# Designing a nanobody against a Prevotellaceae Abi family protein

An asparagine on a helix was the landmark of this site on an Abi family protein from Prevotellaceae, with an arginine next to it and a loop bearing phenylalanine and histidines nearby. Nothing was assayed: the structures and all effects on binding were model predictions.

Target sequence: MDYDKQPINVDEQVALLQNRGLVIEDIATAKLQLRNISYFRIASYLRYMEEDRQFHHYKLGSTFEQAIDLYLFDKELRQLIFKAIQDIEISLRTKMIQIFSMEHGAFWFTNLSHSFLSCNS

Starting nanobody: QVQLVESGGGLVQAGGSLRLSCTASGRTIDNYFVAWFRQAPGKEREFLATVRPIGGRTYYMDSVKGRFTISRDKGKNTVYLQMDSLKPEDTAVYYCTAADGRDSLKLYWGQGTQVTVSS

Here is the predicted structure of the unmutated complex.
């Protein structure tokens, strides 16, 4: 239930991470990043740095900044992949029209338009 | 649900030693990460050291490594901070904290104990 789980403030989030042994090299920057990205989103990247799943202890020398680097890398990669998928979709659509035009000429486009216009007009 | 009480603070001369105690009530803290922080007047809270749940492995900030030792007393539901080679810059209010590994959003704080190191 969510009535006993209020979000802890950013100062408390930093203290919690340090309590668990995470190195935070720039605390002021870390607080800004926690406000802007959220603890829960960053926490999924912190899991890659855990030494022991049972105790949620971080590997020796793990830093908050490493988790941020993973987050930014993953975010940028997702944006690049999404853009590439859009470009491929547009290219495939264009090539399909070109192939139909080569087999049927511009006629299949014009014929489809005339059919719709004849029906409606 | 966990209440933490620090004790053992006081006035000590530079080069001296103190042992702080953090005793928990309400629940055992055997499965909790327990850490010490300190805060000098007008400064931000500073993390010092932490001890893992079960196994008692520890981590220290470089500023206190070799001088401070964190340990558990399982029989007394208590965590200690042994402070040796104290310096005037160690003067602060010292806080004990505890966090359950399964409840990552809950951090319990003690009320603090004053440590004053005179020149």
């Amino acid at each position: 239930m969510d009535y006993d789980k209020q979000p802890i403030n950013v100062d408390e989030q930093v203290a919690l991470l340090q309590n668990r042994g995470l190195v935070i090299e720039d605390i002021a920057t870390a607080k800004l990043q926690l406000r802007n990205i959220s603890y829960f989103r960053i926490a999924s990247y912190l899991r890659y740095m855990e030494e022991d799943r049972q105790f949620h202890h971080y590997k020796l020398g793990s830093t908050f900044e490493q988790a941020i680097d993973l987050y930014l890398f993953d975010k940028e990669l997702r944006q690049l992949i999404f853009k590439a998928i859009q470009d491929i979709e547009i290219s495939l659509r264009t090539k399909m029209i070109q192939i139909f035009s080569m087999e049927h000429g511009a006629f299949w486009f014009t014929n489809l338009s005339h059919s719709f216009l004849s029906c409606n007009s | 649900q966990v209440q933490l009480v620090e004790s053992g603070g006081g006035l000590v001369q530079a080069g001296g030693s103190l042992r702080l105690s953090c005793t928990a009530s309400g629940r055992t803290i055997d499965n909790y990460f327990v850490a010490w922080f300190r805060q000098a007047p007008g400064k931000e809270r500073e993390f010092l050291a932490t001890v893992r749940p079960i196994g008692g492995r520890t981590y220290y900030m470089d500023s206190v490594k070799g001088r401070f030792t964190i340990s558990r007393d399982k029989g007394k539901n208590t965590v200690y901070l042994q402070m040796d080679s104290l310096k005037p810059e160690d003067t602060a209010v010292y806080y004990c904290t505890a966090a359950d590994g399964r409840d990552s959003l809950k951090l319990y704080w003690g009320q603090g104990t004053q440590v004053t190191v005179s020149s």

Numbering ran sequentially along each chain, without an antibody scheme. All mutations were in the binder, and each trial was built on and compared with the current lead, initially the starting nanobody.

## Trial 1: T50V and R52V

In CDR2, Thr50 hydrogen-bonded to the backbone of target Asn19, while Arg52 formed a salt bridge with target Glu51 and lay against target His57. Replacing both with valine was predicted to be very harmful, and the pair was dropped. No reliable pose emerged. Valine's side chain can make neither polar interaction, a plausible cause, though the two losses could not be separated.

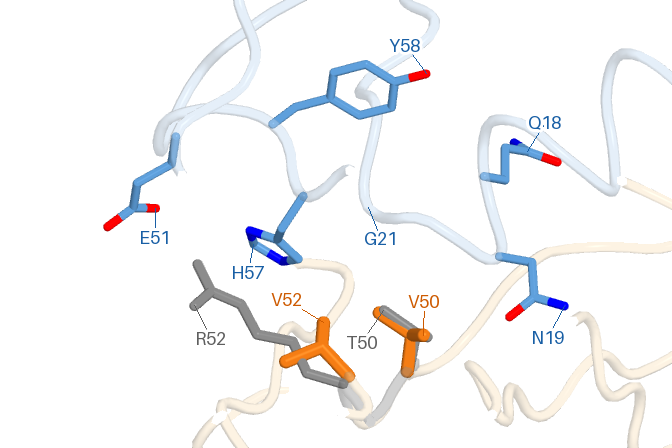
T50V and R52V overlaid on the earlier pose near target Asn19, Glu51 and His57, with old side chains gray, new ones orange and target residues blue. Dashes in these pictures mark polar contacts in a single prediction; a bond that most other predictions lack is treated as absent in the text.

## Trial 2: Y59K and G101A

Tyr59 in CDR2 grazed target Gly21 and Val23, and the backbone of Gly101 in CDR3 hydrogen-bonded to target His56. The mutations were predicted to be harmless but brought no gain and were not kept. Lys59 rested on Gly21, and Ala101 traded the hydrogen bond for contact with target Phe55, perhaps an even exchange.

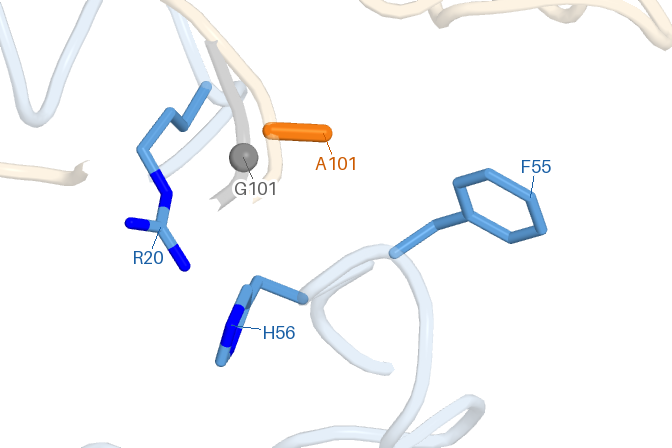
G101A with target Arg20, Phe55 and His56.

## Trial 3: A99F and S104P

These CDR3 residues touched the target lightly, Ala99 at Leu16 and Asn19, and Ser104 at Leu16 and Arg20. Predicted affinity decreased sharply, and the pair was discarded. The variant could not be placed with confidence. Phenylalanine may have crowded the helix, or proline may have distorted the loop.

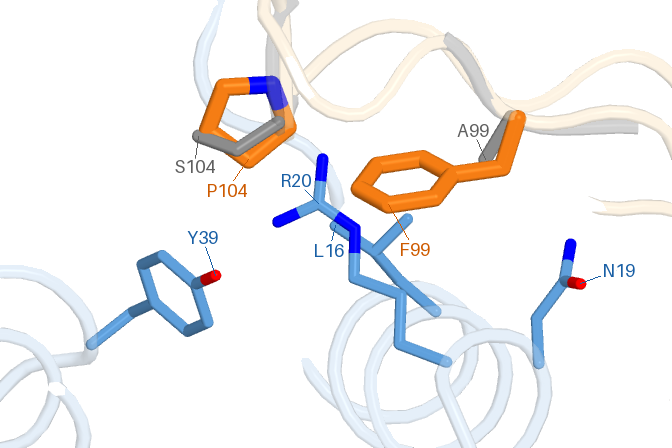
A99F and S104P overlaid on the earlier pose beside target Leu16, Asn19, Arg20 and Tyr39.

## Trial 4: A98K

Ala98 in CDR3 only brushed target Asn19. Lysine here was expected to reduce affinity and was rejected. It made no closer contact, while binder Phe33 lost its packing on target Phe55 and the backbone of binder Arg102 bonded to target His56. The long side chain may have acted indirectly, by shifting the loops.

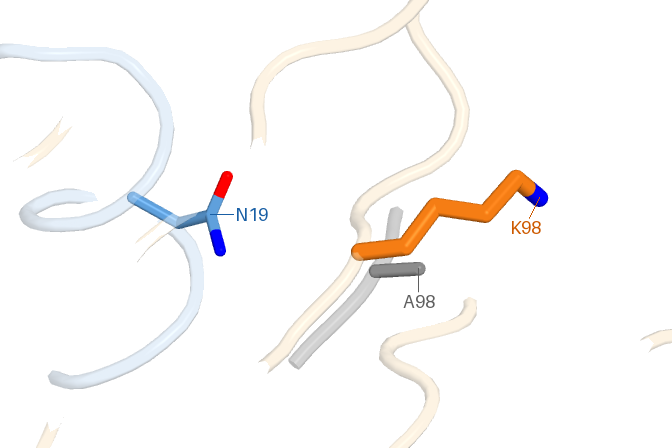
A98K beside target Asn19.

## Trial 5: F33Y and P53A

Phe33 in CDR1 lay against target Asn19, Arg20, Phe55 and His57, and Pro53 in CDR2 also rested on Phe55. Predicted affinity held steady, and the current lead stayed. Tyr33 hydrogen-bonded to the backbone of Phe55 and His57, but neither new residue packed firmly on Phe55. Polar gains may have offset nonpolar losses.

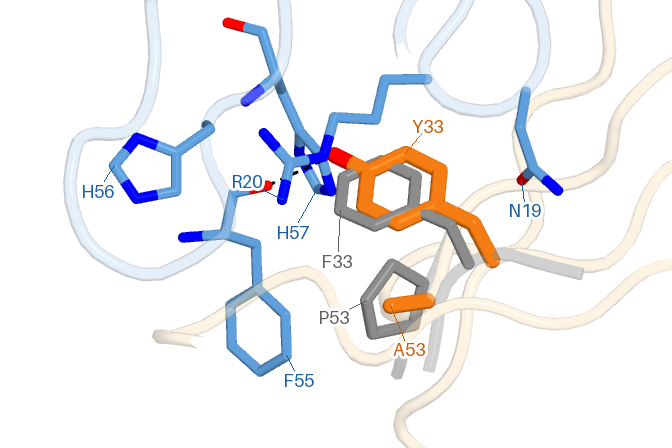
F33Y and P53A with target Asn19, Arg20, Phe55, His56 and His57.

## Trial 6: I54T and L107I

Ile54 in CDR2 leaned on target Phe55, while Leu107 in CDR3 covered target Ala15, Leu16 and Asn19. The pair was predicted to be harmless, without earning a place. Ile107 preserved the helix contacts, as suits a similar hydrophobe, and binder Ala99 settled against Asn19. Thr54 only skimmed the target, suggesting that the old contact was dispensable.

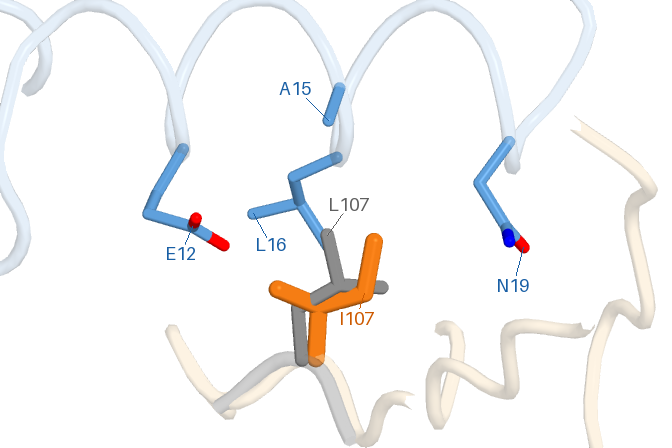
L107I with target Glu12, Ala15, Leu16 and Asn19.

## Trial 7: G101V

Gly101 offered a backbone hydrogen bond to target His56. Valine was predicted to be harmful and was set aside. It reached target Phe55, but the hydrogen bond disappeared, as did binder Pro53's contact with that ring. A branched side chain may have strained the loop or displaced its neighbours where alanine had fitted.

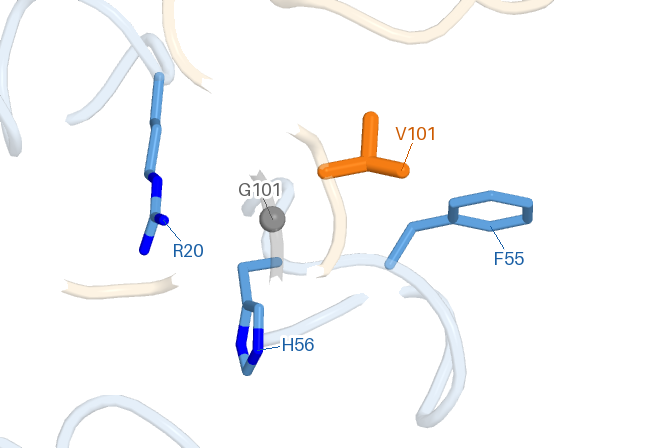
G101V with target Arg20, Phe55 and His56.

## Trial 8: A35V

The methyl group of Ala35, at the end of CDR1, sat against target Asn19. With valine, predicted affinity decreased steeply, and the alanine stayed. No trustworthy pose was found. Since this mutation came alone, the likely reading was that the space around Asn19 could not accept even slightly more bulk here.

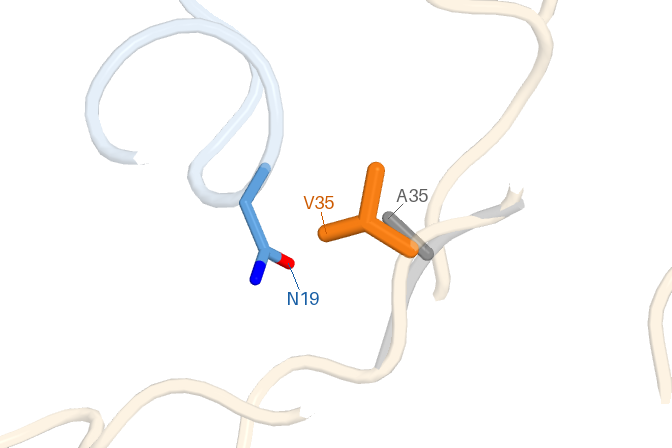
A35V overlaid on the earlier pose beside target Asn19.

## Trial 9: F33Y and S104D

Phe33 contacted target Asn19, Arg20, Phe55 and His57, whereas Ser104 just reached target Leu16 and Arg20. Together the mutations were expected to enhance affinity, and this variant became the current lead.

Tyr33 kept most of the ring's packing and hydrogen-bonded to His57 and the backbone of Phe55 and His57. Asp104 formed a salt bridge with Arg20, while binder Asp100 lost its backbone bond to that arginine. An acid suits a positive neighbour, and a hydroxyl suits exposed backbone, but neither mutation was tested alone.

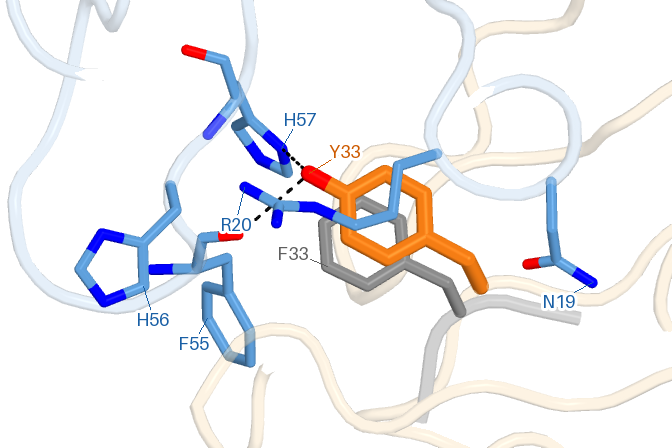
F33Y with target Asn19, Arg20, Phe55, His56 and His57.

## Trial 10: Y33P and R52I

Tyr33 bridged the target's Asn19 helix and His57 loop, and Arg52 engaged target Glu51, His57 and the backbone of Tyr58. The changes were predicted to be harmful and were abandoned. Pro33 retained only its packing on Asn19 and Arg20, and Ile52 only that on His57. Binder Arg57 took over the salt bridge to Glu51, apparently too little to repay the lost hydrogen bonds and weaker packing.

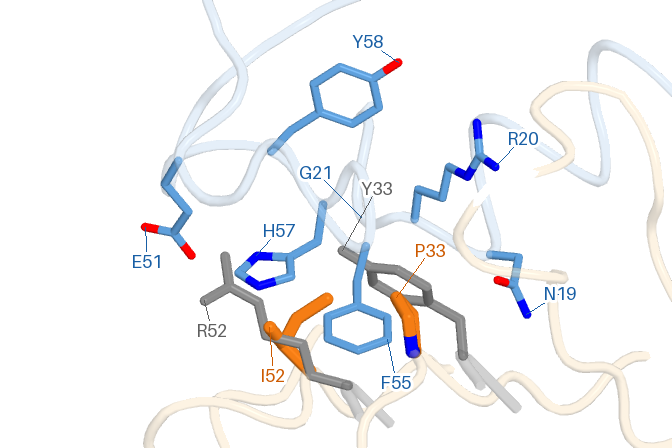
Y33P and R52I with target Asn19, Arg20, Glu51, Phe55, His57 and Tyr58.

## Trial 11: I54G

Ile54 rested on target Phe55. Removing its side chain left predicted affinity essentially unchanged, and the mutation was not adopted. Gly54 made no lasting contact, while framework Arg45 gained a salt bridge with target Glu12. As in trial 6, the isoleucine seemed to contribute little.

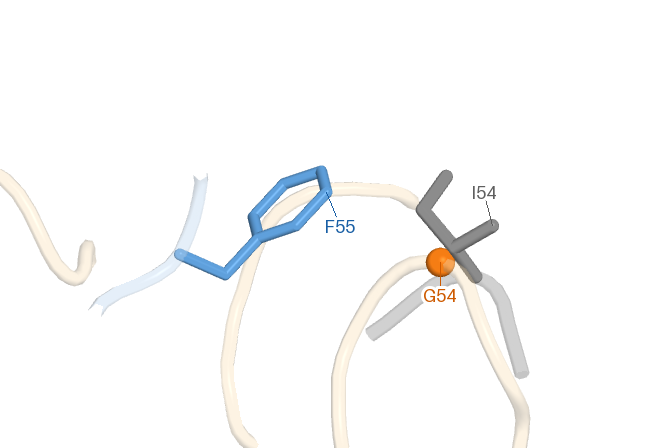
I54G beside target Phe55.

## Trial 12: G101I

In the current lead, Gly101 lay at the fringe of target Phe55 and His56. Isoleucine was expected to reduce affinity greatly and was rejected. It packed against Phe55, but binder Asn31 and Pro53 lost their hold on that ring, and new polar contacts elsewhere did not compensate. As with valine, branching may have disturbed the surrounding loops.

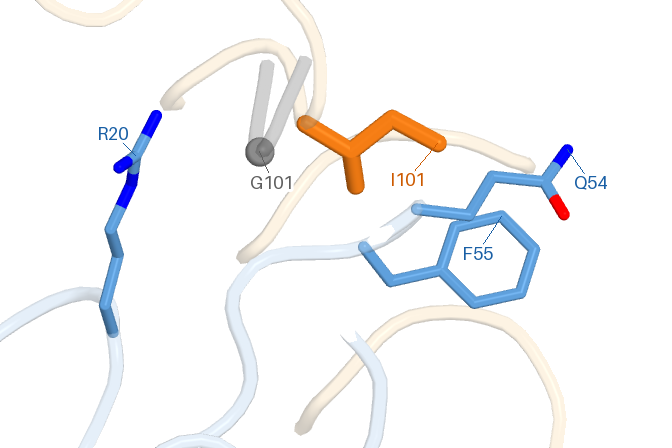
G101I with target Arg20, Gln54 and Phe55.

## Trial 13: A99S

Ala99 made glancing contact with target Leu16 and Asn19. Serine was predicted to be helpful and joined the current lead. Its hydroxyl allowed hydrogen bonds to target Asn19 and Arg20, and binder Tyr33 gained one to the backbone of target His56. Serine probably succeeded by supplying a polar partner with almost no added bulk.

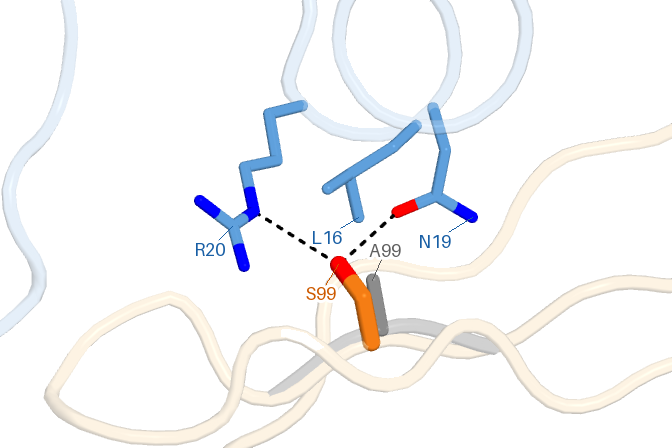
A99S with target Leu16, Asn19 and Arg20.

## Trial 14: I54G and G55D

In CDR2, Ile54 touched target Phe55, and Gly55 had no stable partner. Predicted affinity increased, and both mutations were carried forward. The new residues hardly met the target, though binder Pro53 exchanged packing on target His57 for a backbone hydrogen bond to it, and Tyr33 and Arg52 each gave up some hydrogen bonding.

I54G alone had been neutral in an earlier background, pointing to Asp55 or the combination. The loop may have changed shape, but the contacts did not clearly explain the gain.

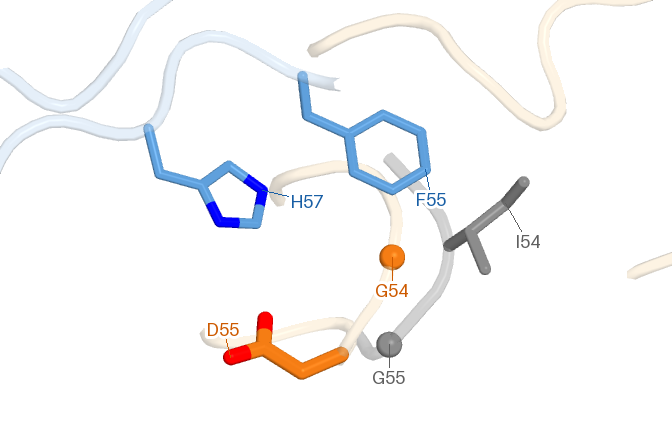
I54G and G55D with target Phe55 and His57.

## Trial 15: S99V and G101Y

Ser99 hydrogen-bonded to target Asn19, and Gly101 skirted target Arg20, Phe55 and His56. This pair was expected to reduce affinity and was not retained. Val99 packed on target Leu16 and Asn19, and Tyr101 on target Gln54 and Phe55. However, the serine's bond vanished, along with much of binder Tyr33's hydrogen bonding. The added packing was apparently a poor trade.

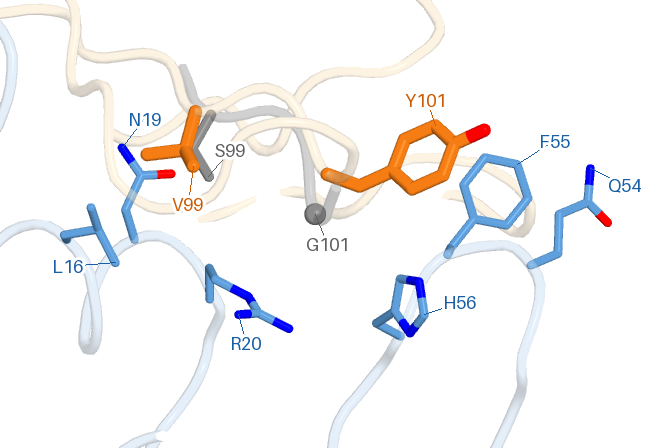
S99V and G101Y with target Leu16, Asn19, Arg20, Gln54, Phe55 and His56.

## Trial 16: S99K and D104L

Ser99 bonded to target Asn19, while Asp104 now paired with target Arg20 and Arg47 and rested on target Tyr39. Replacing both was predicted to be severely harmful, so the current lead stood. Lys99 lay against target Leu16 and Arg20, Leu104 made only faint contacts, and binder Tyr33 and Thr97 lost backbone bonds to Asn19. Removing an acid and adding a base beside arginines was probably unfavorable, although neither change was isolated.

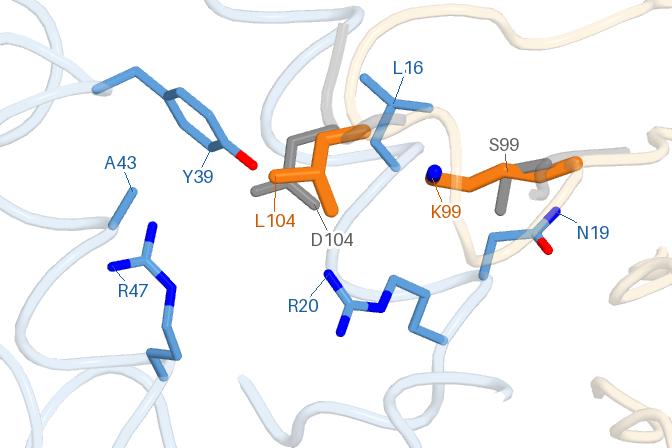
S99K and D104L with target Leu16, Asn19, Arg20, Tyr39 and Arg47.

## Trial 17: R57V

Arg57 in CDR2 scarcely reached target Leu60. Valine was predicted to be harmless but no better, and it was left out. Its contact was equally faint, and binder Arg52 regained its bond to the backbone of target Tyr58. Position 57 appeared peripheral.

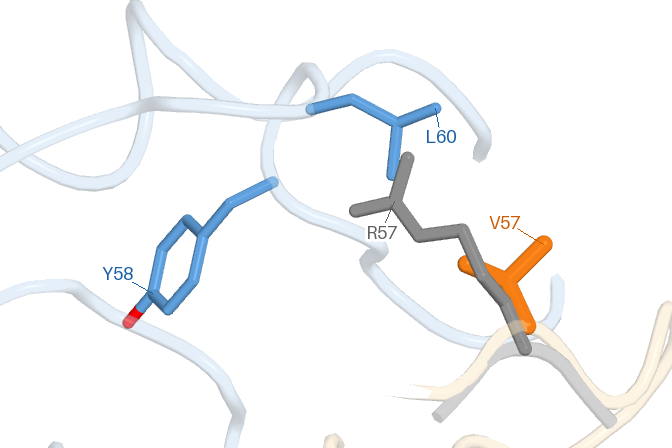
R57V with target Tyr58 and Leu60.

## Trial 18: T50Q

Thr50 hydrogen-bonded to the backbone of target Asn19. Glutamine made no appreciable difference to predicted affinity, and threonine remained. Gln50 preserved the bond and added contact with target Gly21, suggesting that hydrogen bonding mattered more here than side-chain length.

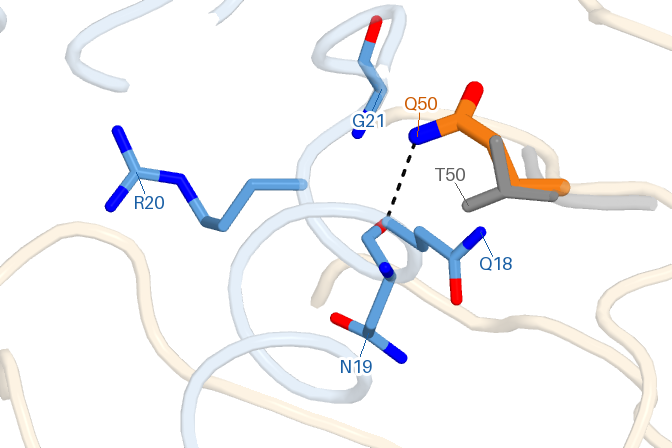
T50Q with target Gln18, Asn19, Arg20 and Gly21.

## The resulting design

The best design was the one from trial 14, carrying F33Y, I54G, G55D, A99S and S104D. Its predicted affinity was far above that of the start, and its interface was modelled with confidence.

Final nanobody: QVQLVESGGGLVQAGGSLRLSCTASGRTIDNYYVAWFRQAPGKEREFLATVRPGDGRTYYMDSVKGRFTISRDKGKNTVYLQMDSLKPEDTAVYYCTASDGRDDLKLYWGQGTQVTVSS

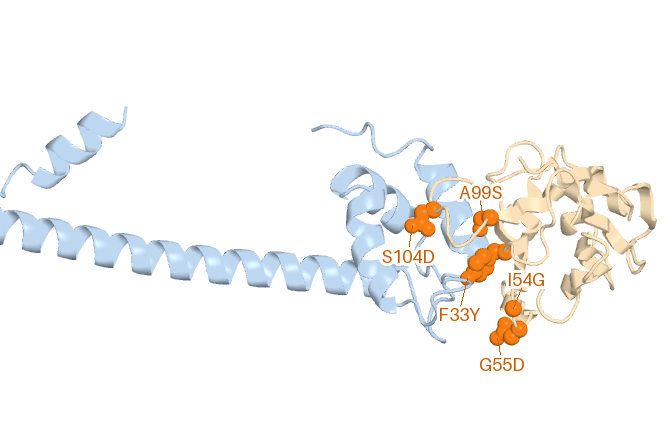
The whole final complex, with the target pale blue, the binder pale orange and side chains that differ from the start as orange spheres.

## What the target wanted

The predictions favored a close, polar fit around target Asn19: a small alanine at binder position 35, serine at 99, and hydrogen-bonding side chains at 50 and 97. They also favored the combination of Tyr33, reaching the backbone of the target's Phe55–His57 loop, and Asp104, facing target Arg20 and Arg47. Binder Arg52 paired with target Glu51, and both variants lacking it fared worse, though each carried another mutation.

Around this core, binder Phe37, Leu105, Leu107 and Trp109 covered target Ala15, Leu16, Tyr39 and Phe40, while binder Glu44 and Arg45 met target Lys31 and Glu12. Of these binder positions, only 107 was varied, and it accepted isoleucine. Positions 54, 57 and 59 appeared tolerant, with Gly54 and Asp55 favored as a pair.

The predictions argued against extra bulk at 35, lysine at 98, and side chains larger than alanine at 101. Paired mutations also cautioned against enlarging Ser99 or losing the acid at 104. New hydrophobic contacts were generally not expected to pay when they disturbed the existing fit.